A tryptophan, set in a loop beside a helix rich in charged residues, marks the site on this target, the [ribosomal protein bS18]-alanine N-acetyltransferase from Actinomycetes. The binder is an antibody Fv. All structures and binding effects described here are computed, and none comes from an experiment.

Target sequence: MSVRLRPMRLADLDTVLELEEQLFAPDTWTRAMYRDELARTDTRNYLVAEEDDRVVGYAGLIAYADEAHVATIGVAAGRQGEGIGALLLDALLTEADRRSPVVLLEVRADNEVAQGLYRRRGFTEAGRRPRYYQPSGTDAVVMRRERR

Starting Fv: VH: EVQLQESGPSLVKPSQTLSLTCSVTGDSSGIRNWSWIRKFPGNKLEYMGYIYFIGITYYHPSLKSRISITRDTSKNQHYLQLSSVTTEDTATYYCANFGLTYWGEGTLVTVSA VL: DIVLTQSPATLSVTPGDSVSLSCRASQSILDDLHWYQQKSHESPRLLIKYASTLESGIPSRFSGSGSGTDFTLSINSVETEDFGMYFCQQDFLLPVTFGGGTKLEIK

This is the structural model for those sequences.
Amino acid sequence: MSVRLRPMRLADLDTVLELEEQLFAPDTWTRAMYRDELARTDTRNYLVAEEDDRVVGYAGLIAYADEAHVATIGVAAGRQGEGIGALLLDALLTEADRRSPVVLLEVRADNEVAQGLYRRRGFTEAGRRPRYYQPSGTDAVVMRRERR
Amino acid sequence: EVQLQESGPSLVKPSQTLSLTCSVTGDSSGIRNWSWIRKFPGNKLEYMGYIYFIGITYYHPSLKSRISITRDTSKNQHYLQLSSVTTEDTATYYCANFGLTYWGEGTLVTVSA
Amino acid sequence: DIVLTQSPATLSVTPGDSVSLSCRASQSILDDLHWYQQKSHESPRLLIKYASTLESGIPSRFSGSGSGTDFTLSINSVETEDFGMYFCQQDFLLPVTFGGGTKLEIK
């Protein structure tokens, strides 16, 4: 119940990297990359979802004047399906609407749950990258959302 | 299993632009971010930079004025350009994923008049 | 930049010997230190990630230890296919850097 969002800090990176390994291995982001992202406060907005002083999710937005990108969203495997991802996404979209006329993301073609969430937030399909996800051969769907 | 293969000219003249292609084949499951690394004569490795799947790049500060990393996701390829080369840019060039777990075979580029 | 200093530069051993290779960082990098093997005419191969985690498919005779600034790669009972170059690499802070390498050669 008491999940709250706050800015990601350097002290969160041990937990964030553990979640990266669970969720995105072998192409995980490294401490060096996160340290660099957190230093770029002019275009980056990184958040953690916290419950009882424990990080259970994280997300990041990269926003330029002409477009923004959802760079990453991750939720601890044992905490998925509880609306934490939606909470993180909504916070990123609030920031994206302040900064940019359009926001982009990529999602697996076979991830119907995530795509449904994105469509309910005003995302529409803008393109595909064929066989982007292997070994399944699943396309990457590029989705875009106009500022509200 | 993912396979990476560098291609491009093996000989480049000083002051010209070195241009390499990394072709990605096989099982690239979940790998969207790519790096370039080079190994000089004498076994010194230098991390040159990376490119995110959304096209955002990082470049080693010493190369920042001369390096460009780009991609074409429809071809499963990414590219390295290094301008104004000198003989000190002679090295074996590797492409790899972000985590440096999968490496290409490497290609020797010699910069010589 | 974070400098990684590997020692010794060359280590000559007989197959069956056990060896340790050192990597020292110029500042604390926590456990963000990874070890690679590179044989002649091959690309680097990841052996150990995060100082001590053995990469899938790597023989158990390889192990890593250390944190902060001092790291060790150990090979228990060196085999003939183990000869080659060994590099440490850090990704605690950009730019990513590598050590100068240790050559493991047959005596």

Antibody residues carry HC (heavy chain) or LC (light chain) and are numbered sequentially along each chain. Residues without a chain label belong to the target. Initially, CDR-H1 lies against the loops bearing Asp27 and Gln134, CDR-H2 and CDR-H3 meet Trp29 and Met33, and the light chain covers Thr30 through Asp36.

## Step 1: HC 31 and LC 92

With HC p.Ile31Tyr and LC p.Phe92Trp, predicted affinity decreases relative to the starting design. Both larger side chains keep their packing partners, but LC Trp92 loses the backbone hydrogen bond to Ala32, and HC Tyr52 loses packing against Met33 and Ile62. The added bulk may unsettle the fit.

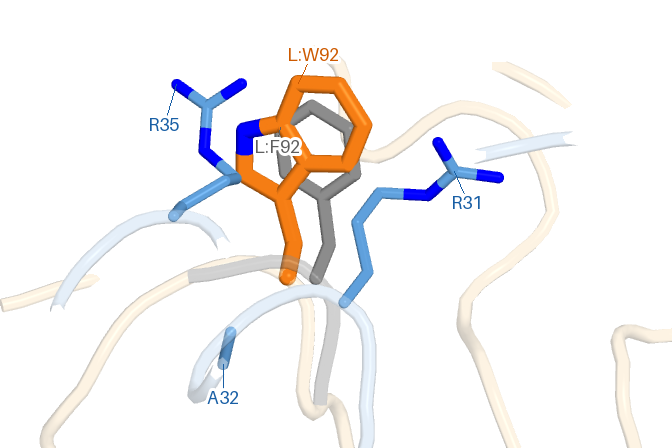
LC p.Phe92Trp, old side chain in gray and new in orange, with target Arg31, Ala32 and Arg35 in blue. Throughout, dashed lines are the polar contacts of just the one model drawn; the text counts only contacts that most of the models share.

## Step 2: HC 29 and 50

HC p.Ser29Gly with HC p.Tyr50Leu comes out behind in the prediction. The backbone hydrogen bond from HC 29 to Gln134 disappears, perhaps because glycine loosens the loop. HC Leu50 also fails to keep the tyrosine's contact with Met33.

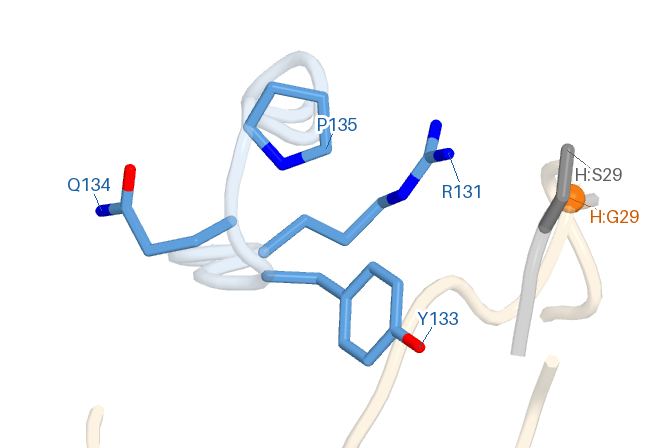
HC p.Ser29Gly with target Tyr133, Gln134 and Pro135.

## Step 3: HC 52 and LC 94

Pairing HC p.Tyr52Gly with LC p.Leu94Val is computed to be strongly unfavorable. No reliable pose emerges, leaving only the old contacts as clues. Glycine removes a ring that rests against Trp29, Met33 and Ile62, along with a hydrogen bond to Glu37, while valine shortens the side chain beside Ala32 and Asp36.

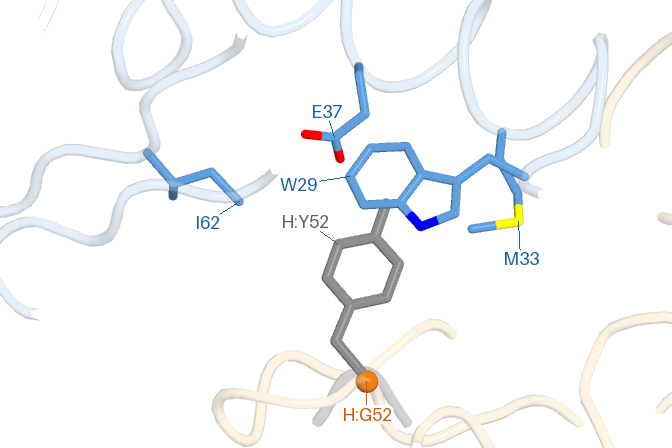
HC p.Tyr52Gly overlaid on the earlier pose, with target Trp29, Met33, Glu37 and Ile62.

## Step 4: HC 29 and 97, LC 32 and 94

After HC p.Ser29Asn, HC p.Asn97Tyr, LC p.Asp32Gly and LC p.Leu94Arg, predicted affinity decreases sharply. The Fv cannot be placed with confidence. Removing the LC Asp32 salt bridge to Arg31 is one plausible cost among the four changes.

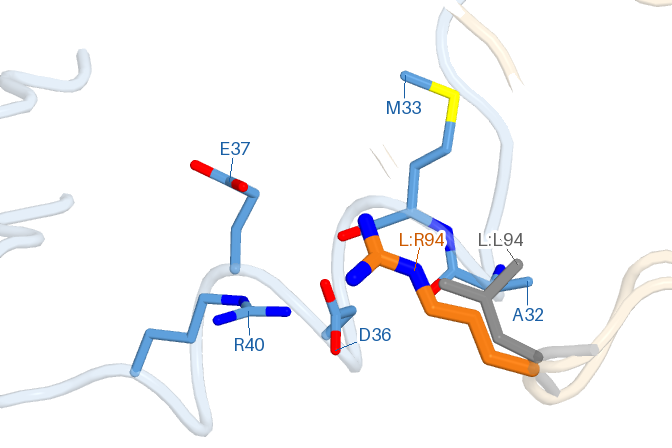
LC p.Leu94Arg overlaid on the earlier pose, with target Ala32, Asp36 and Arg40.

## Step 5: HC 30, 52 and 56, LC 91

HC p.Gly30Pro, HC p.Tyr52Leu, HC p.Ile56Met and LC p.Asp91Asn together come out far behind in the prediction. The pose is again uncertain. Leucine cannot make the tyrosine's hydrogen bond to Glu37, and proline may constrain CDR-H1, but neither effect is isolated.

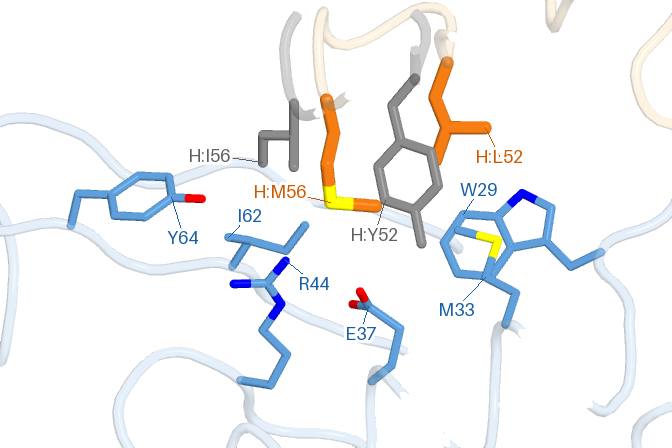
HC p.Tyr52Leu and HC p.Ile56Met with target Trp29, Glu37, Ile62 and Tyr64.

## Step 6: HC 30 and 50

HC p.Gly30Asn plus HC p.Tyr50Asn is computed to be highly unfavorable. HC Asn30 only grazes the stretch from Phe24 to Asp27, while HC Asn50 lets go of Met33. As in step 2, HC Tyr52 also loses Ile62, suggesting that the ring at HC 50 helps position it.

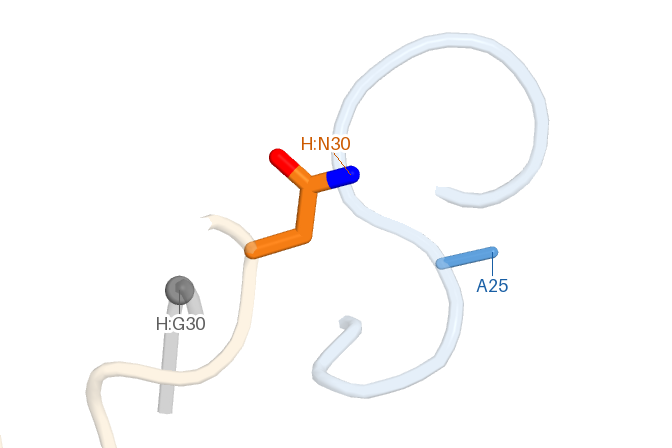
HC p.Gly30Asn with target Ala25.

## Step 7: HC 28 and 99

With HC p.Ser28Thr and HC p.Gly99Asn, predicted affinity increases, making this the best design so far. Both positions previously make only glancing contact. HC Thr28 now hydrogen-bonds to the backbone of Tyr132 and Gln134, and HC Asn99 to the Pro26 backbone and target Thr28. Loops often leave backbone groups free, which may explain why small polar side chains suit these spots.

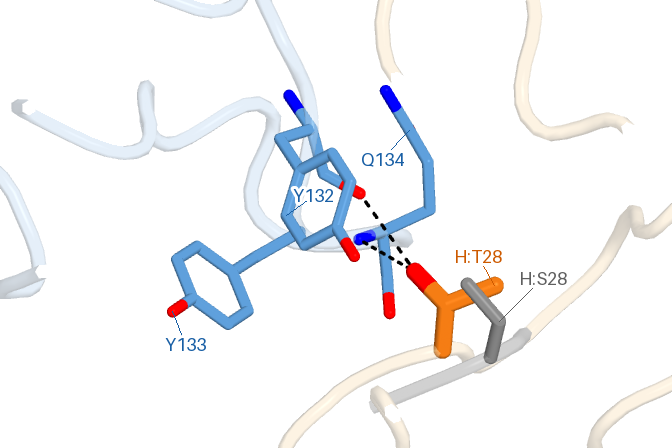
HC p.Ser28Thr with target Tyr132, Tyr133 and Gln134.

## Step 8: HC 28 and 32

HC p.Thr28Pro with HC p.Arg32Glu falls far behind the best design so far in the prediction. The Fv adopts a different pose, with HC Glu32 forming a salt bridge to Arg98, outside the original site. Proline loses the threonine's hydrogen bonds, and glutamate may be unwelcome near the acidic Asp27.

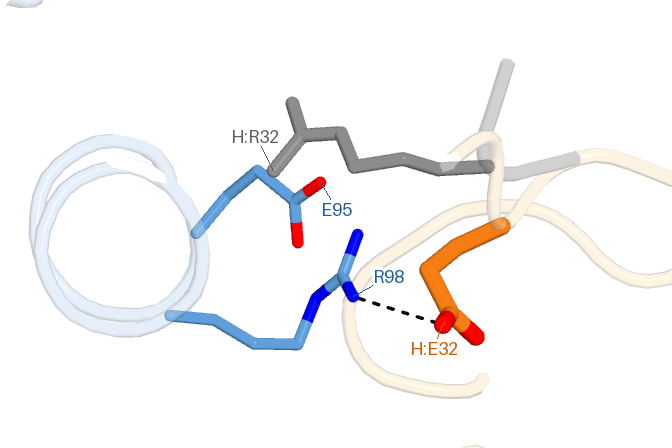
HC p.Arg32Glu with target Glu95 and Arg98, the earlier binder overlaid on the new pose.

## Step 9: HC 97 and LC 94

Combining HC p.Asn97Leu and LC p.Leu94Asp is computed to be unfavorable. HC Leu97 gains packing against Pro26 and Asp27, but HC Asn33 loses its backbone hydrogen bond to Asp27. LC Asp94 gives up the Ala32 contact and brings a negative charge close to Asp36, probably causing repulsion.

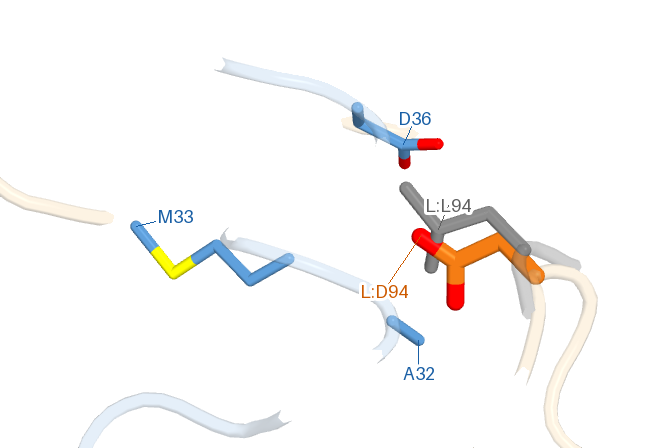
LC p.Leu94Asp with target Ala32, Met33 and Asp36.

## Step 10: HC 98 and LC 91

HC p.Phe98Ser and LC p.Asp91Gly leave predicted affinity essentially unchanged and are not kept. HC Ser98 trades contact with Trp29 for a hydrogen bond to Asp27. LC Gly91 loses Thr30 but retains the backbone bond to Ala32. Neither original side chain appears indispensable.

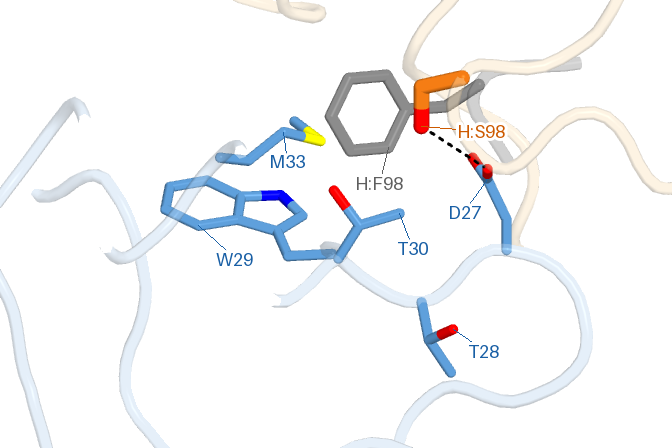
HC p.Phe98Ser with target Asp27, Trp29 and Met33.

## Step 11: HC 53 and 54

HC p.Phe53His with HC p.Ile54Phe comes out ahead in the prediction, and both are carried forward. HC His53 maintains the contact with Glu106. Where HC Ile54 packs only against His69, the phenylalanine also reaches Ile62 and Ala71, so its broad ring probably covers this largely nonpolar patch better.

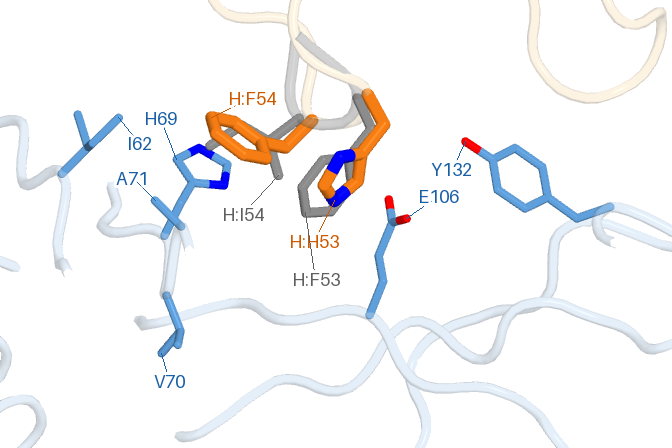
HC p.Ile54Phe and HC p.Phe53His with target Ile62, His69, Ala71 and Glu106.

## Step 12: HC 33 and 52, LC 91 and 92

With HC p.Asn33Glu, HC p.Tyr52Phe, LC p.Asp91Gln and LC p.Phe92Leu, predicted affinity decreases steeply. There is no dependable pose to interpret. Possible costs include putting an acid next to Asp27 in place of a hydrogen-bond partner, and removing the hydroxyl that bonds to Glu37.

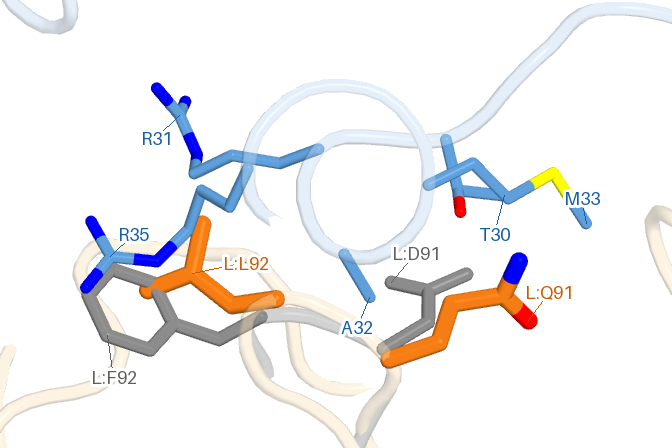
LC p.Phe92Leu and LC p.Asp91Gln overlaid on the earlier pose, with target Thr30, Arg31, Ala32 and Arg35.

## Step 13: HC 32 and 98, LC 91 and 92

The set HC p.Arg32Tyr, HC p.Phe98Ala, LC p.Asp91Ala and LC p.Phe92Tyr is computed to be favorable and joins the best design so far. LC Tyr92 still lies against Arg31 and Arg35 and adds a hydrogen bond to the latter. LC Ala91 preserves the Thr30 and Ala32 contacts. HC Tyr32 packs against Asp27 in place of a backbone bond, while HC Ala98 gives up Trp29. The new bond to Arg35 may help, but the gain belongs to all four substitutions together.

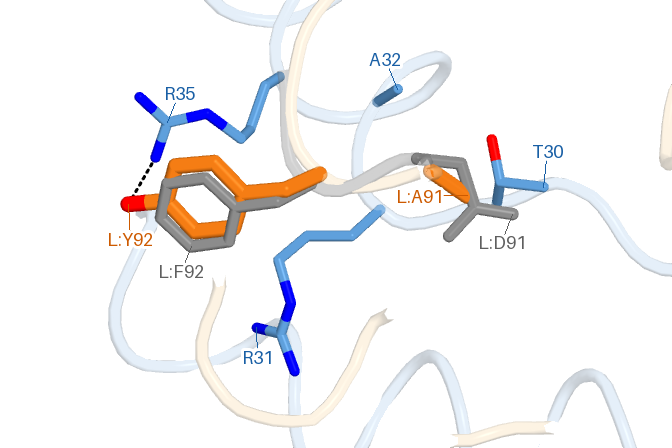
LC p.Phe92Tyr and LC p.Asp91Ala with target Thr30, Arg31, Ala32 and Arg35.

## Step 14: LC 91 and 94

LC p.Ala91Phe plus LC p.Leu94Phe comes out behind in the prediction. Local contacts survive, and LC Phe94 adds Met33. However, the pose shifts and HC Thr28 loses two hydrogen bonds, suggesting that bulk on the light chain disturbs the heavy chain's fit.

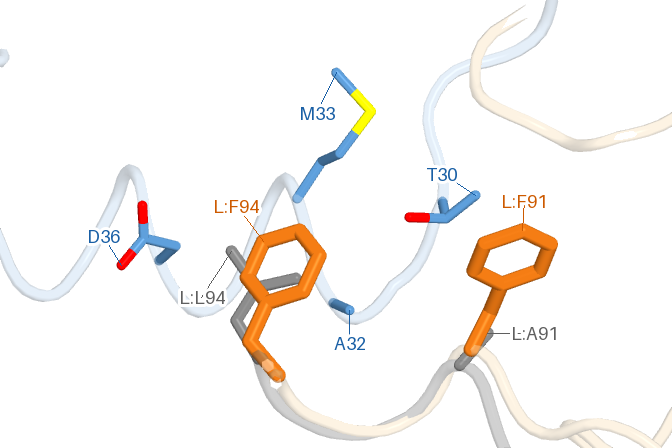
LC p.Ala91Phe and LC p.Leu94Phe with target Thr30, Ala32, Met33 and Asp36.

## Step 15: HC 31 and 33

HC p.Ile31Leu and HC p.Asn33Leu are computed to be very unfavorable together. HC Leu31 exchanges Tyr133 packing for a backbone bond to Tyr132. HC Leu33 touches Trp29 and Met33 but forfeits both hydrogen bonds to Asp27. The new packing seems a poor replacement for a polar partner to that carboxylate.

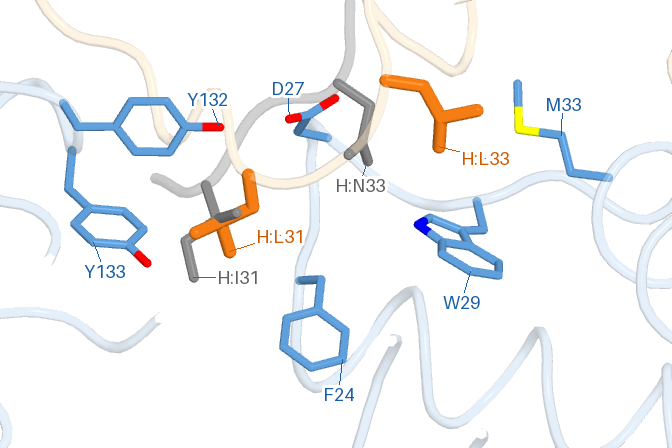
HC p.Ile31Leu and HC p.Asn33Leu with target Asp27, Trp29, Met33 and Tyr132.

## Step 16: HC 28 and 50, LC 32 and 94

Following HC p.Thr28Ile, HC p.Tyr50Ser, LC p.Asp32Ser and LC p.Leu94Tyr, predicted affinity decreases greatly. The Fv docks differently, with LC Ser32 at Ala126 and LC Tyr94 at Arg129. The HC Thr28 hydrogen bonds, the HC Tyr50 packing and the Arg31 salt bridge all vanish, probably removing too many anchors at once.

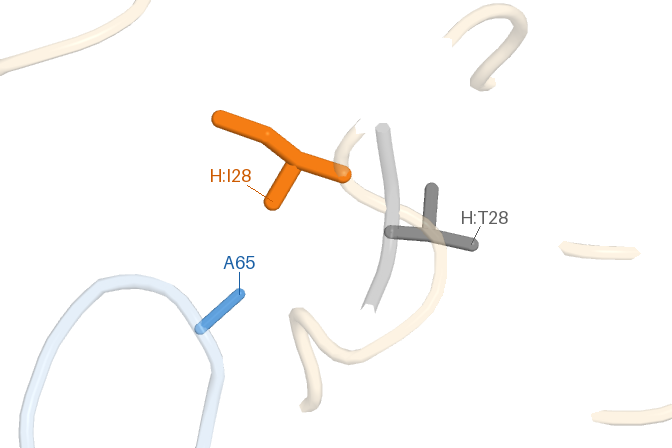
HC p.Thr28Ile with target Ala65, the earlier binder overlaid on the new pose.

## Step 17: HC 58 and LC 94

HC p.Tyr58Val with LC p.Leu94Ile comes out about level in the prediction and is not adopted. HC 58 remains peripheral, and isoleucine meets Ala32 and Asp36 much as leucine does. Some heavy-chain contacts with Tyr132 are lost without an evident cost.

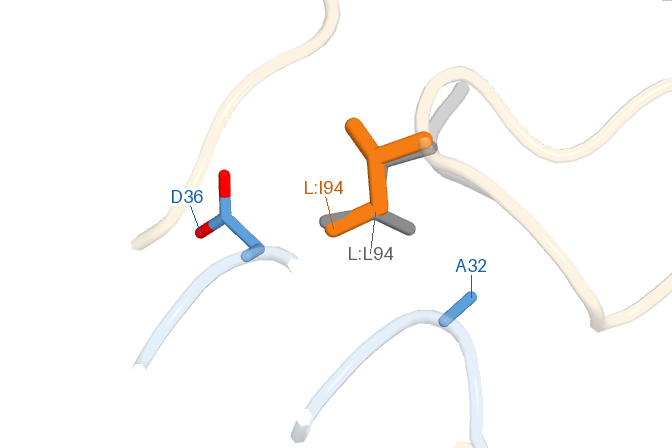
LC p.Leu94Ile with target Ala32 and Asp36.

## The resulting design

The design from step 13 is the best overall, far ahead of the start in the prediction. It carries HC p.Ser28Thr, p.Arg32Tyr, p.Phe53His, p.Ile54Phe, p.Phe98Ala and p.Gly99Asn, together with LC p.Asp91Ala and p.Phe92Tyr.

Final Fv: VH: EVQLQESGPSLVKPSQTLSLTCSVTGDTSGIYNWSWIRKFPGNKLEYMGYIYHFGITYYHPSLKSRISITRDTSKNQHYLQLSSVTTEDTATYYCANANLTYWGEGTLVTVSA VL: DIVLTQSPATLSVTPGDSVSLSCRASQSILDDLHWYQQKSHESPRLLIKYASTLESGIPSRFSGSGSGTDFTLSINSVETEDFGMYFCQQAYLLPVTFGGGTKLEIK

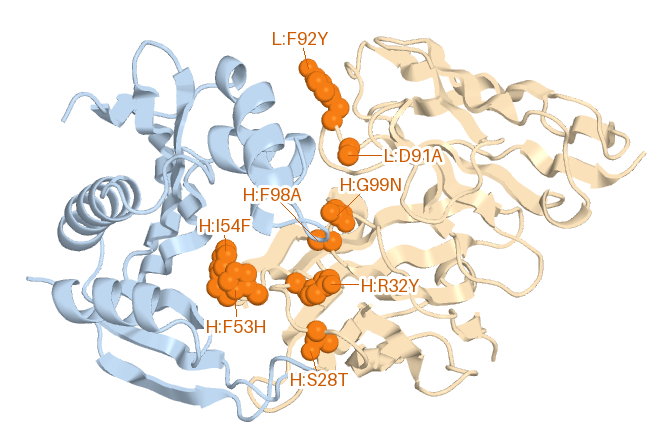
The final complex, with the target pale blue, the binder pale orange and substituted side chains as orange spheres.

Against the target's loops, the predictions favor compact hydrogen-bonding side chains: HC Thr28 at Tyr132 and Gln134, HC Asn33 at Asp27, and HC Asn99 at Pro26 and target Thr28. Elsewhere they favor aromatics: HC Tyr50 on Met33, HC Tyr52 at Trp29 and Glu37, HC Phe54 over Ile62, His69 and Ala71, and LC Tyr92 against Arg31 and Arg35. The favored design also keeps LC Asp32 paired with Arg31 and a medium aliphatic residue at LC 94, while small side chains suffice at HC 98 and LC 91.

Because the substitutions come in groups, these preferences are inferences. With that limit, the predictions argue against acids beside Asp27 or Asp36, extra bulk in CDR-L3, replacing HC Tyr50 or HC Tyr52, and trading the loop hydrogen bonds for nonpolar contact.